# Mutating a nanobody against excinuclease ABC subunit C

The target comes from excinuclease ABC subunit C (UvrC), a bacterial enzyme that cuts damaged DNA during nucleotide excision repair. Its modelled binding site spans helices, strands and loops, with exposed aromatic rings and many basic side chains.

Target sequence: MFFYIYVLESIKDGKRYIGYTNNLKKRIEEHKKGMSFSTKFRLPFELAYFEGCKNIEDAKRRENYLKTTQGRRFLGLRLQEHKRHKTAFGSGS

Starting nanobody: QVQLVESGGGLVQAGGSLRLSCAASGFLSSNYDMGWYRQAPGKEREFVAAIRWRSGTTYYADSVKGRFTISRDNAKNTVYLQMNSLKPEDTAVYYCAVAAEGPGNPDIWSEYWGQGTQVTVSS

Predicted structure:
């Protein structure tokens, strides 16, 4: 079983939400329904990035890292071409 | 670590009133919103009301508009929910929620939840 660490980016304000889940599709639908207070008023969101691993504690540690200044730098480099193009949602890379 | 403490729940007759309070403690950034969600047995958790930190703008679910009023005390990081004209359908666990910019990374918003307080409205 995989745990996913995911990054949403608000189309409305450009800010991010970072979380982890064992069911990415279900969690994305919960965000769309407004069940998450941190994303409710900043809809719509684009799924910009996700990673998977097999241990929940590794996922939690990775989520925390991505919320740091160093994690922000990592995402900037990792997603630089995506940010430059700003295309549709998708599972592309 | 942000902690939220709700109070003010209880048992009330239909048509009655209750006032819920939620005090936030721990580290919060200067930019956050506070609100209330509720969950009845066998139903999904639903939005009730929210107040935006900087503007003071309020939002209400249609089912409570005109009956519930959200307000805040900025100095105490406390939000209040005045619930009037209560109906049995308002019976639920009410959860306080905070959405705040993350400490050290304002590009990220995090959410925090209270333990919940029971509101029971009898006919």
């Amino acid at each position: 079983m995989f745990f996913y660490i995911y990054v949403l980016e608000s189309i409305k304000d450009g800010k991010r939400y970072i979380g982890y889940t064992n069911n990415l599709k279900k969690r994305i639908e919960e965000h769309k329904k407004g069940m998450s207070f941190s994303t409710k008023f900043r809809l719509p969101f684009e799924l910009a990035y996700f990673e998977g691993c097999k241990n929940i504690e590794d996922a939690k540690r990775r989520e925390n890292y991505l919320k740091t200044t160093q994690g922000r730098r990592f995402l900037g480099l990792r997603l630089q071409e995506h940010k430059r193009h700003k295309t549709a949602f998708g599972s592309g890379s | 670590q942000v902690q939220l403490v709700e109070s003010g729940g209880g048992l009330v007759q239909a048509g009655g009133s209750l006032r819920l309070s939620c005090a936030a403690s721990g580290f919060l950034s200067s930019n956050y919103d506070m609100g209330w969600y509720r969950q009845a047995p066998g139903k999904e958790r639903e939005f009730v009301a929210a107040i935006r930190w900087r503007s003071g703008t309020t939002y209400y679910a249609d089912s409570v508009k005109g009956r519930f009023t959200i307000s805040r005390d900025n100095a105490k990081n406390t939000v209040y929910l005045q619930m009037n004209s209560l109906k049995p359908e308002d019976t639920a666990v009410y959860y306080c929620a905070v959405a705040a910019e993350g400490p050290g990374n304002p590009d990220i918003w995090s959410e925090y939840w209270g333990q919940g307080t029971q509101v029971t409205v009898s006919s």

Every structure and effect described here is computed, and none has been confirmed by experiment. Numbering is sequential along each chain and follows no antibody scheme.

At the start, binder D33, Y37, A50, A97 and A99 surround target F37, while binder F47, A50 and Y59 meet target F41. The binder's CDR3 loop pairs with the backbone of target R16 and reaches target K15, S36, S38, K67 and R72. Each round mutates the template, meaning the best binder so far.

## Round 1: N105V+E111D

N105V+E111D versus the template is a tie in predicted binding. In CDR3, valine trades a hydrogen bond to the target K67 backbone for packing against target K67 and T68, while the shorter aspartate keeps the bonds to target S36, F37 and S38. The template is unchanged.

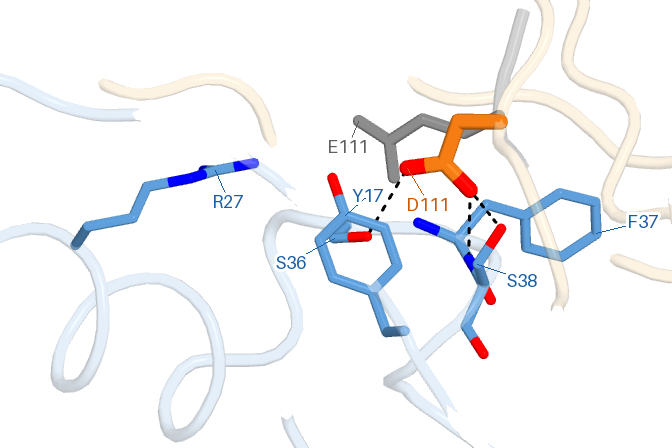
E111D near target Y17, R27, S36, F37 and S38, with the old side chain gray, the new one orange and target residues blue. These views use one predicted model apiece and draw its polar contacts as dashes; the text counts only contacts that most of the models share.

## Round 2: E111D

With E111D alone, the binder is expected to track the template closely. Aspartate adds packing along target S36 to S38, and binder R45 and S110 gain hydrogen bonds, but binder E101 loses its salt bridge to target K15. These changes may cancel, and the mutation is not kept.

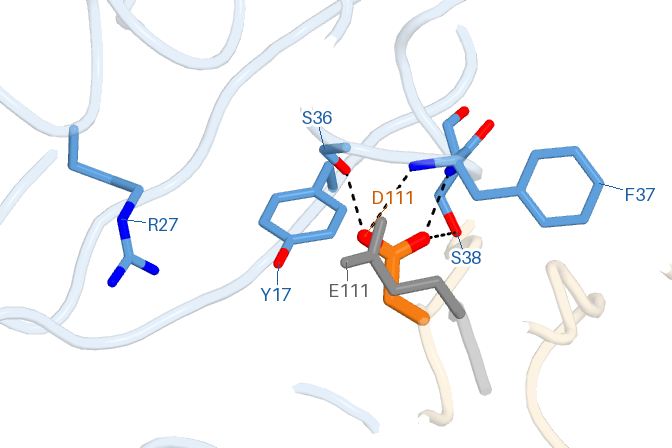
E111D beside target S36, F37 and S38.

## Round 3: A97L+I108P

For A97L+I108P, the computed verdict is detrimental. In the template's CDR3, A97 touches target F37 and I108 lies against target R16, I18 and K67. The variant cannot be placed reliably, so crowding by leucine and backbone distortion by proline are only possibilities.

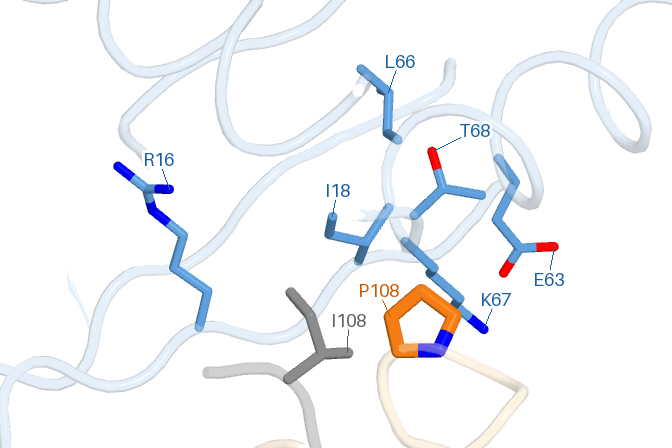
I108P overlaid on the template's pose, near target R16, I18 and K67.

## Round 4: Y59G

The lesson of Y59G is that predicted binding deteriorates. This CDR2 tyrosine rests against target F41, and with glycine no dependable binding mode emerges. Removing the side chain probably leaves that ring poorly covered.

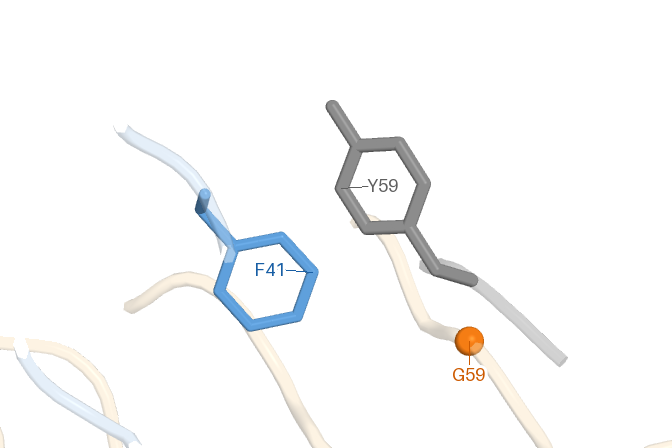
Y59G beside target F41.

## Round 5: P106Y+E111D

When P106Y+E111D is applied, modelled binding should persist about unchanged. The backbone bond from CDR3 position 106 to target K15 disappears, and tyrosine finds no lasting partner. Binder D111 still holds target S36 to S38. The starting design remains the template.

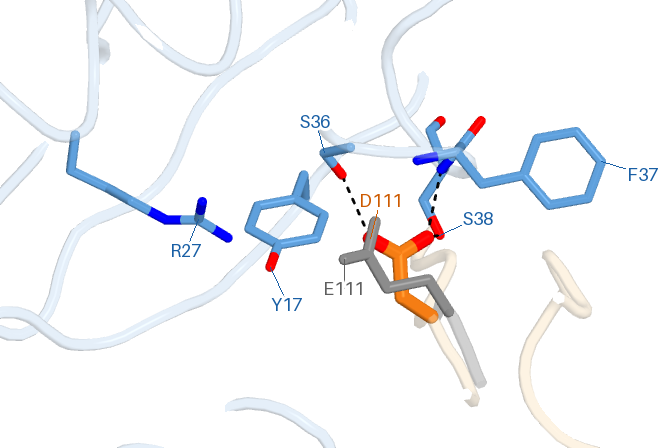
E111D with target S36, F37 and S38.

## Round 6: A50L+A99Y+W109Q

The A50L+A99Y+W109Q mutant looks like a step backward in the prediction, and its placement is uncertain. Both binder alanines adjoin target F37, where larger residues may not fit. Glutamine also removes the CDR3 indole that lies against target K15 and R42. No single mutation can be blamed.

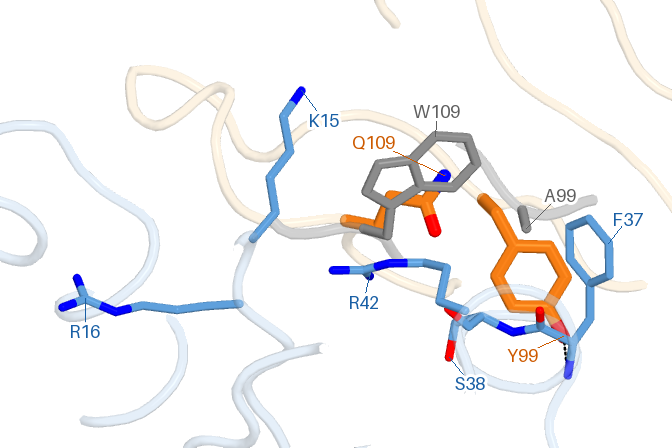
W109Q and A99Y near target K15, R16, F37, S38 and R42.

## Round 7: G104L+P106D+E111D

G104L+P106D+E111D versus the template gives a large predicted advantage to the variant. Where glycine only grazed target T69, L104 bonds to it through the backbone and packs against target T68. Binder D106 keeps the backbone bond to target K15 and adds a salt bridge to target R72, while binder D107 gains one to target R16. Binder D111 again lies along target S36 to S38.

Extra negative charge plausibly suits this basic patch. E111D was neutral alone, so the gain seems to need at least one of its companions. All three mutations enter the template.

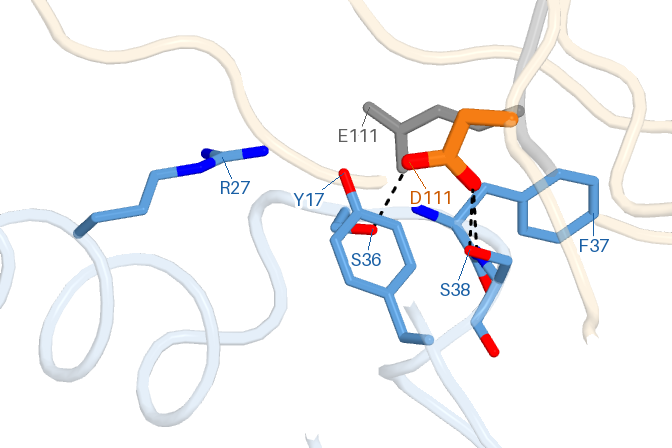
E111D next to target S36, F37 and S38.

## Round 8: N105Y+D111Q

With N105Y+D111Q included, the binder is expected to underperform the template badly. Binder N105 had fitted against target K67, T68 and R72, and binder D111 against target S36 to S38. No reliable complex is found. Tyrosine may be too bulky, or glutamine may replace the carboxylate poorly.

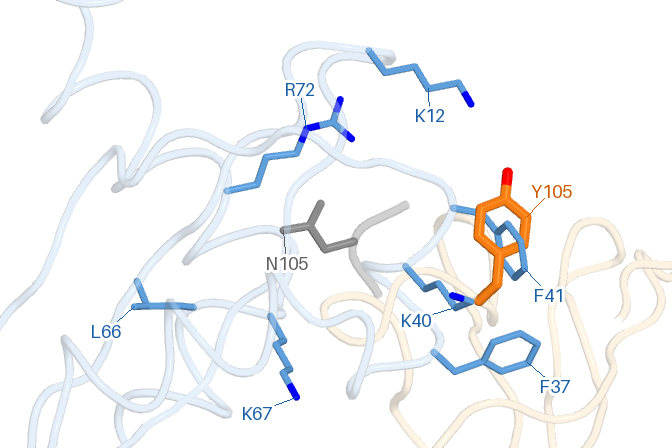
N105Y overlaid on the template's pose, with target residues including L66, K67 and R72.

## Round 9: G35F+D106Y+S110I

For G35F+D106Y+S110I, the computed verdict is strongly detrimental, with no trustworthy placement. Tyrosine cannot preserve the salt bridge to target R72. The other mutations add bulk where space may be short, since CDR1 G35 skims target F37 and CDR3 S110 skims target S38 and K67.

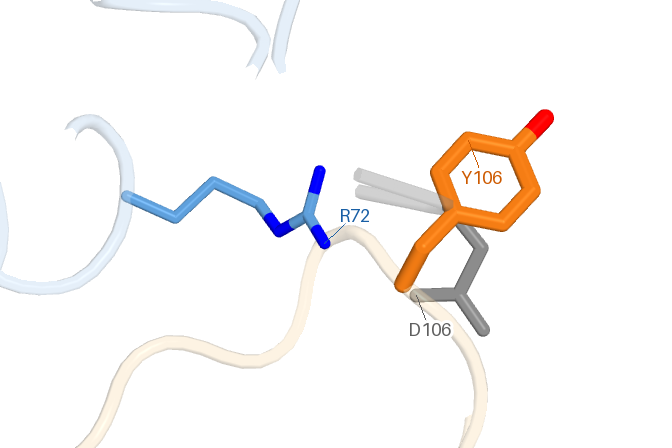
D106Y beside target R72.

## Round 10: D107L

The result for D107L is that predicted binding deteriorates sharply. This CDR3 aspartate pairs with target R16 through both backbone and charge, and touches target R72. The variant has no reliable pose, and losing the salt bridge may be what costs it in this template.

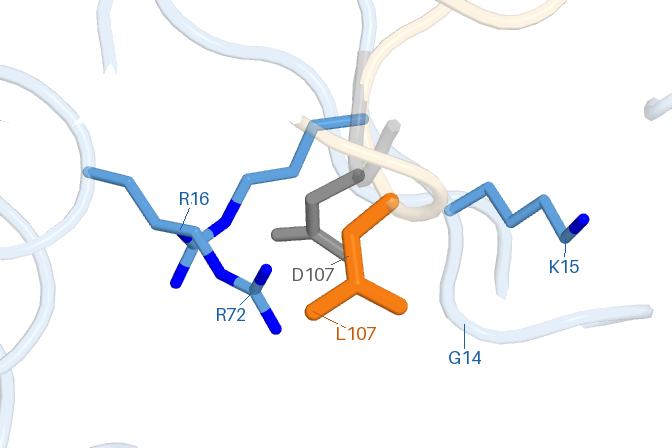
D107L near target G14, K15, R16 and R72.

## Round 11: I108V

When I108V is applied, binding is predicted to strengthen. Valine keeps the packing against target R16 and I18 but releases target K67. Binder S110 now hydrogen-bonds to that lysine, and binder N105 to the target L66 backbone. Trimming one carbon may let the loop settle more closely. I108V joins the template.

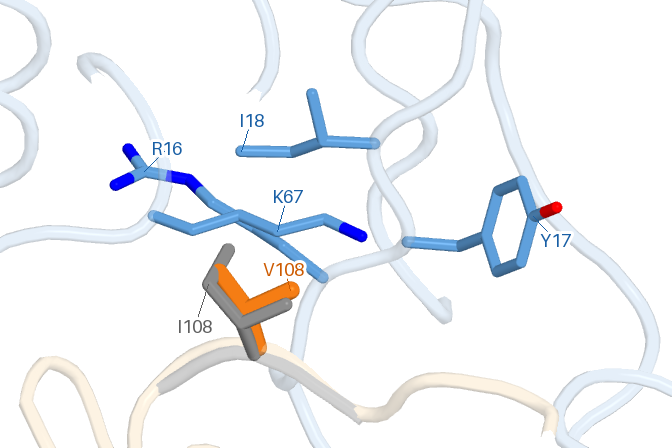
I108V among target R16, Y17, I18 and K67.

## Round 12: G102N+D107L

The G102N+D107L mutant looks like an improvement in predicted binding. In CDR3, N102 only brushes target K67. L107 retains the backbone pairing with target R16 and packs against target R16 and R72, presumably along their hydrocarbon stems. Salt bridges to target R16 and K15 are lost, as is binder V108's contact with target R16.

D107L was very harmful in round 10, so its effect apparently depends on I108V, G102N or both, although the contacts do not show why. Both mutations are carried forward.

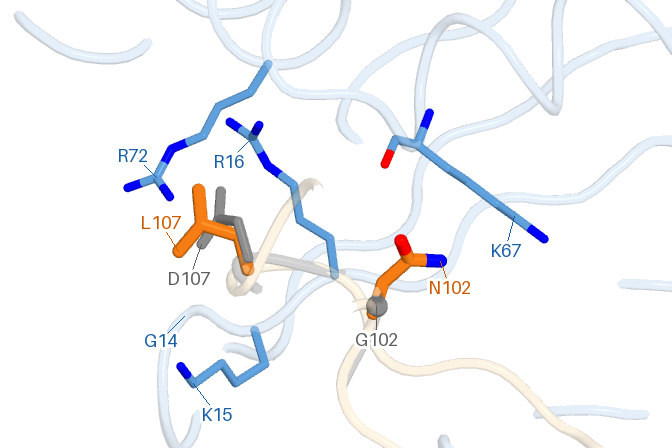
D107L and G102N near target K15, R16, K67 and R72.

## Round 13: S30R+W53T

S30R+W53T versus the template is a predicted tie. These CDR1 and CDR2 positions make no persistent target contact before or after, which probably explains their tolerance. Neither mutation is kept.

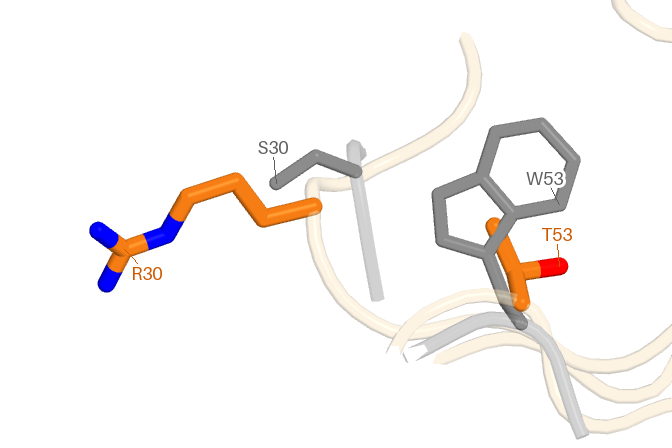
S30R and W53T, with no target residue close enough to draw.

## Round 14: D111E

As long as D111E is included, the binder is expected to underperform the template. Glutamate preserves the hydrogen bonds but stops packing against target F37, and the restored salt bridge from binder E101 to target K15 does not compensate. The shorter acid seems to fit this remodelled loop better, although the two tied in the starting design.

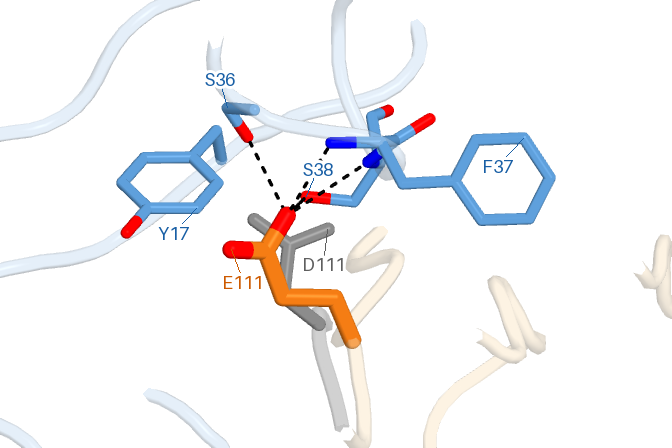
D111E near target Y17, S36, F37 and S38.

## Round 15: D33N+G35V+V108P

For D33N+G35V+V108P, the computed verdict is severely detrimental, and the binding mode is unresolved. Both CDR1 positions border target F37, while binder V108 touches target I18. Proline could disrupt the backbone pairing on either side of it, but as in round 3 it is not tested alone.

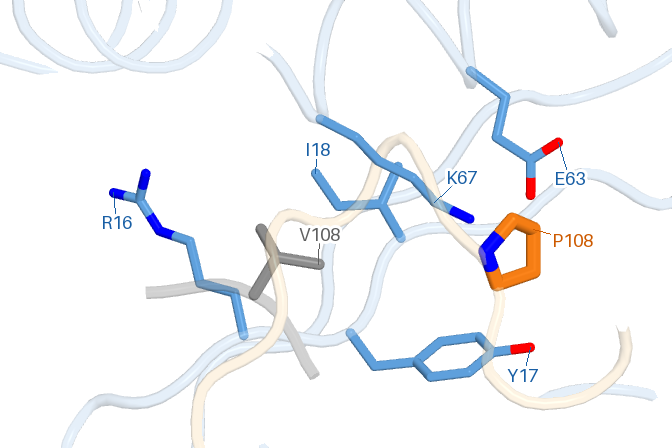
V108P overlaid on the template's pose, near target R16, I18 and K67.

## Round 16: S30R+W53T+Y59R

The finding for S30R+W53T+Y59R is that predicted binding holds steady. Binder positions 30 and 53 stay out of contact, and arginine takes over the packing against target F41. Together with round 4, this suggests that binder position 59 needs reach more than aromaticity. The template stands.

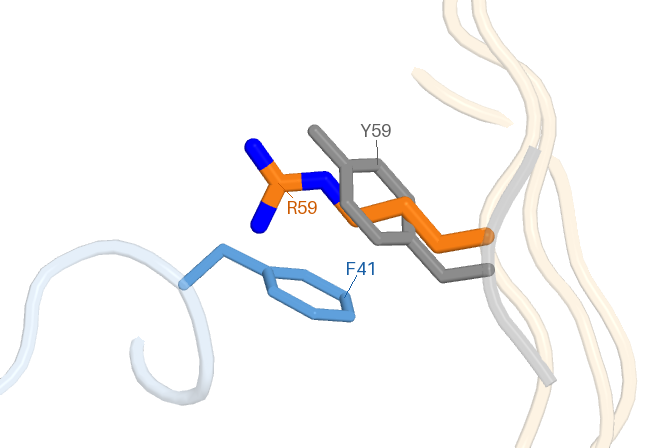
Y59R beside target F41.

## Round 17: E101A+L104T+L107W

When E101A+L104T+L107W is applied, modelled binding should weaken greatly. Alanine gives up only a faint contact with target K15, and tryptophan keeps leucine's partners. Threonine, however, loses the packing against target T68 and the bonds to target T69, while binder N105 lets go of target L66 to T68. This loosening probably matters, though any of the mutations could contribute.

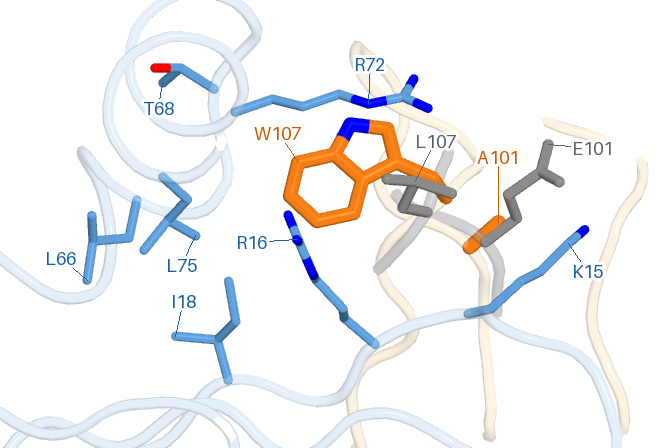
L107W and E101A with target K15, R16, T68 and R72.

## Round 18: D33T+G35L+N105F

The D33T+G35L+N105F mutant looks like a long step backward in the prediction, with no credible placement. The CDR1 changes may crowd target F37. Phenylalanine also replaces a compact polar residue that bonds to the target L66 backbone, and these effects cannot be separated.

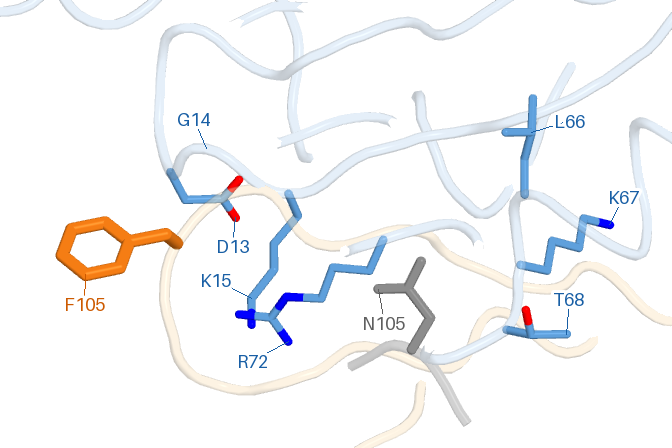
N105F overlaid on the template's pose, near target L66, K67, T68 and R72.

## Round 19: A99F

A99F versus the template gives a large predicted advantage to the template. The new CDR3 ring still touches target F37 and S38, but binder framework Y37 loses target G34 and M35, and binder E44 loses its salt bridge to target K33. Despite contacts gained elsewhere, the bulk seems to lever the framework away.

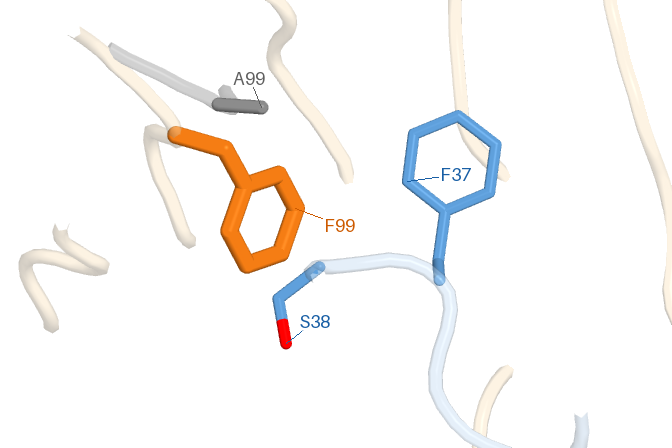
A99F beside target F37 and S38.

## The resulting design and what the target wants

The best design comes from round 12 and carries G102N+G104L+P106D+D107L+I108V+E111D. It is predicted to bind far better than the start, through a confidently modelled interface.

Final sequence: QVQLVESGGGLVQAGGSLRLSCAASGFLSSNYDMGWYRQAPGKEREFVAAIRWRSGTTYYADSVKGRFTISRDNAKNTVYLQMNSLKPEDTAVYYCAVAAENPLNDLVWSDYWGQGTQVTVSS

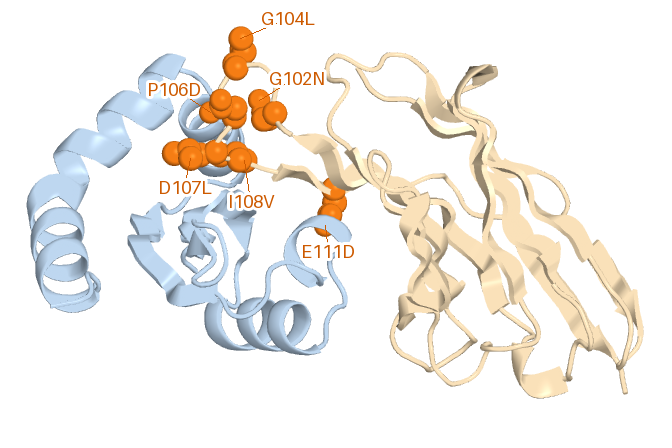
The final complex, with the target pale blue, the binder pale orange and side chains that differ from the start as orange spheres.

Around target F37 and F41, the predictions favor a cradle of binder Y37 and F47 with a long side chain, tyrosine or arginine, at 59. Binder position 99 should stay small. The same probably holds for 35, 50 and 97, although these were enlarged only alongside other mutations.

In CDR3, the predictions favor leucine at 104 against target T68 together with aspartate at 106 facing target R72. They also favor valine at 108 against target I18 and a short acid at 111 beside target S36 to S38. Binder 107 and W109 pair with the target R16 backbone, and whether 107 can be leucine instead of aspartate depends on the surrounding loop.

The clearest changes to avoid are glycine at binder position 59 and phenylalanine at 99. Proline at 108 and aromatic rings at 105 are also suspect, since they appear only in combinations predicted to bind worse.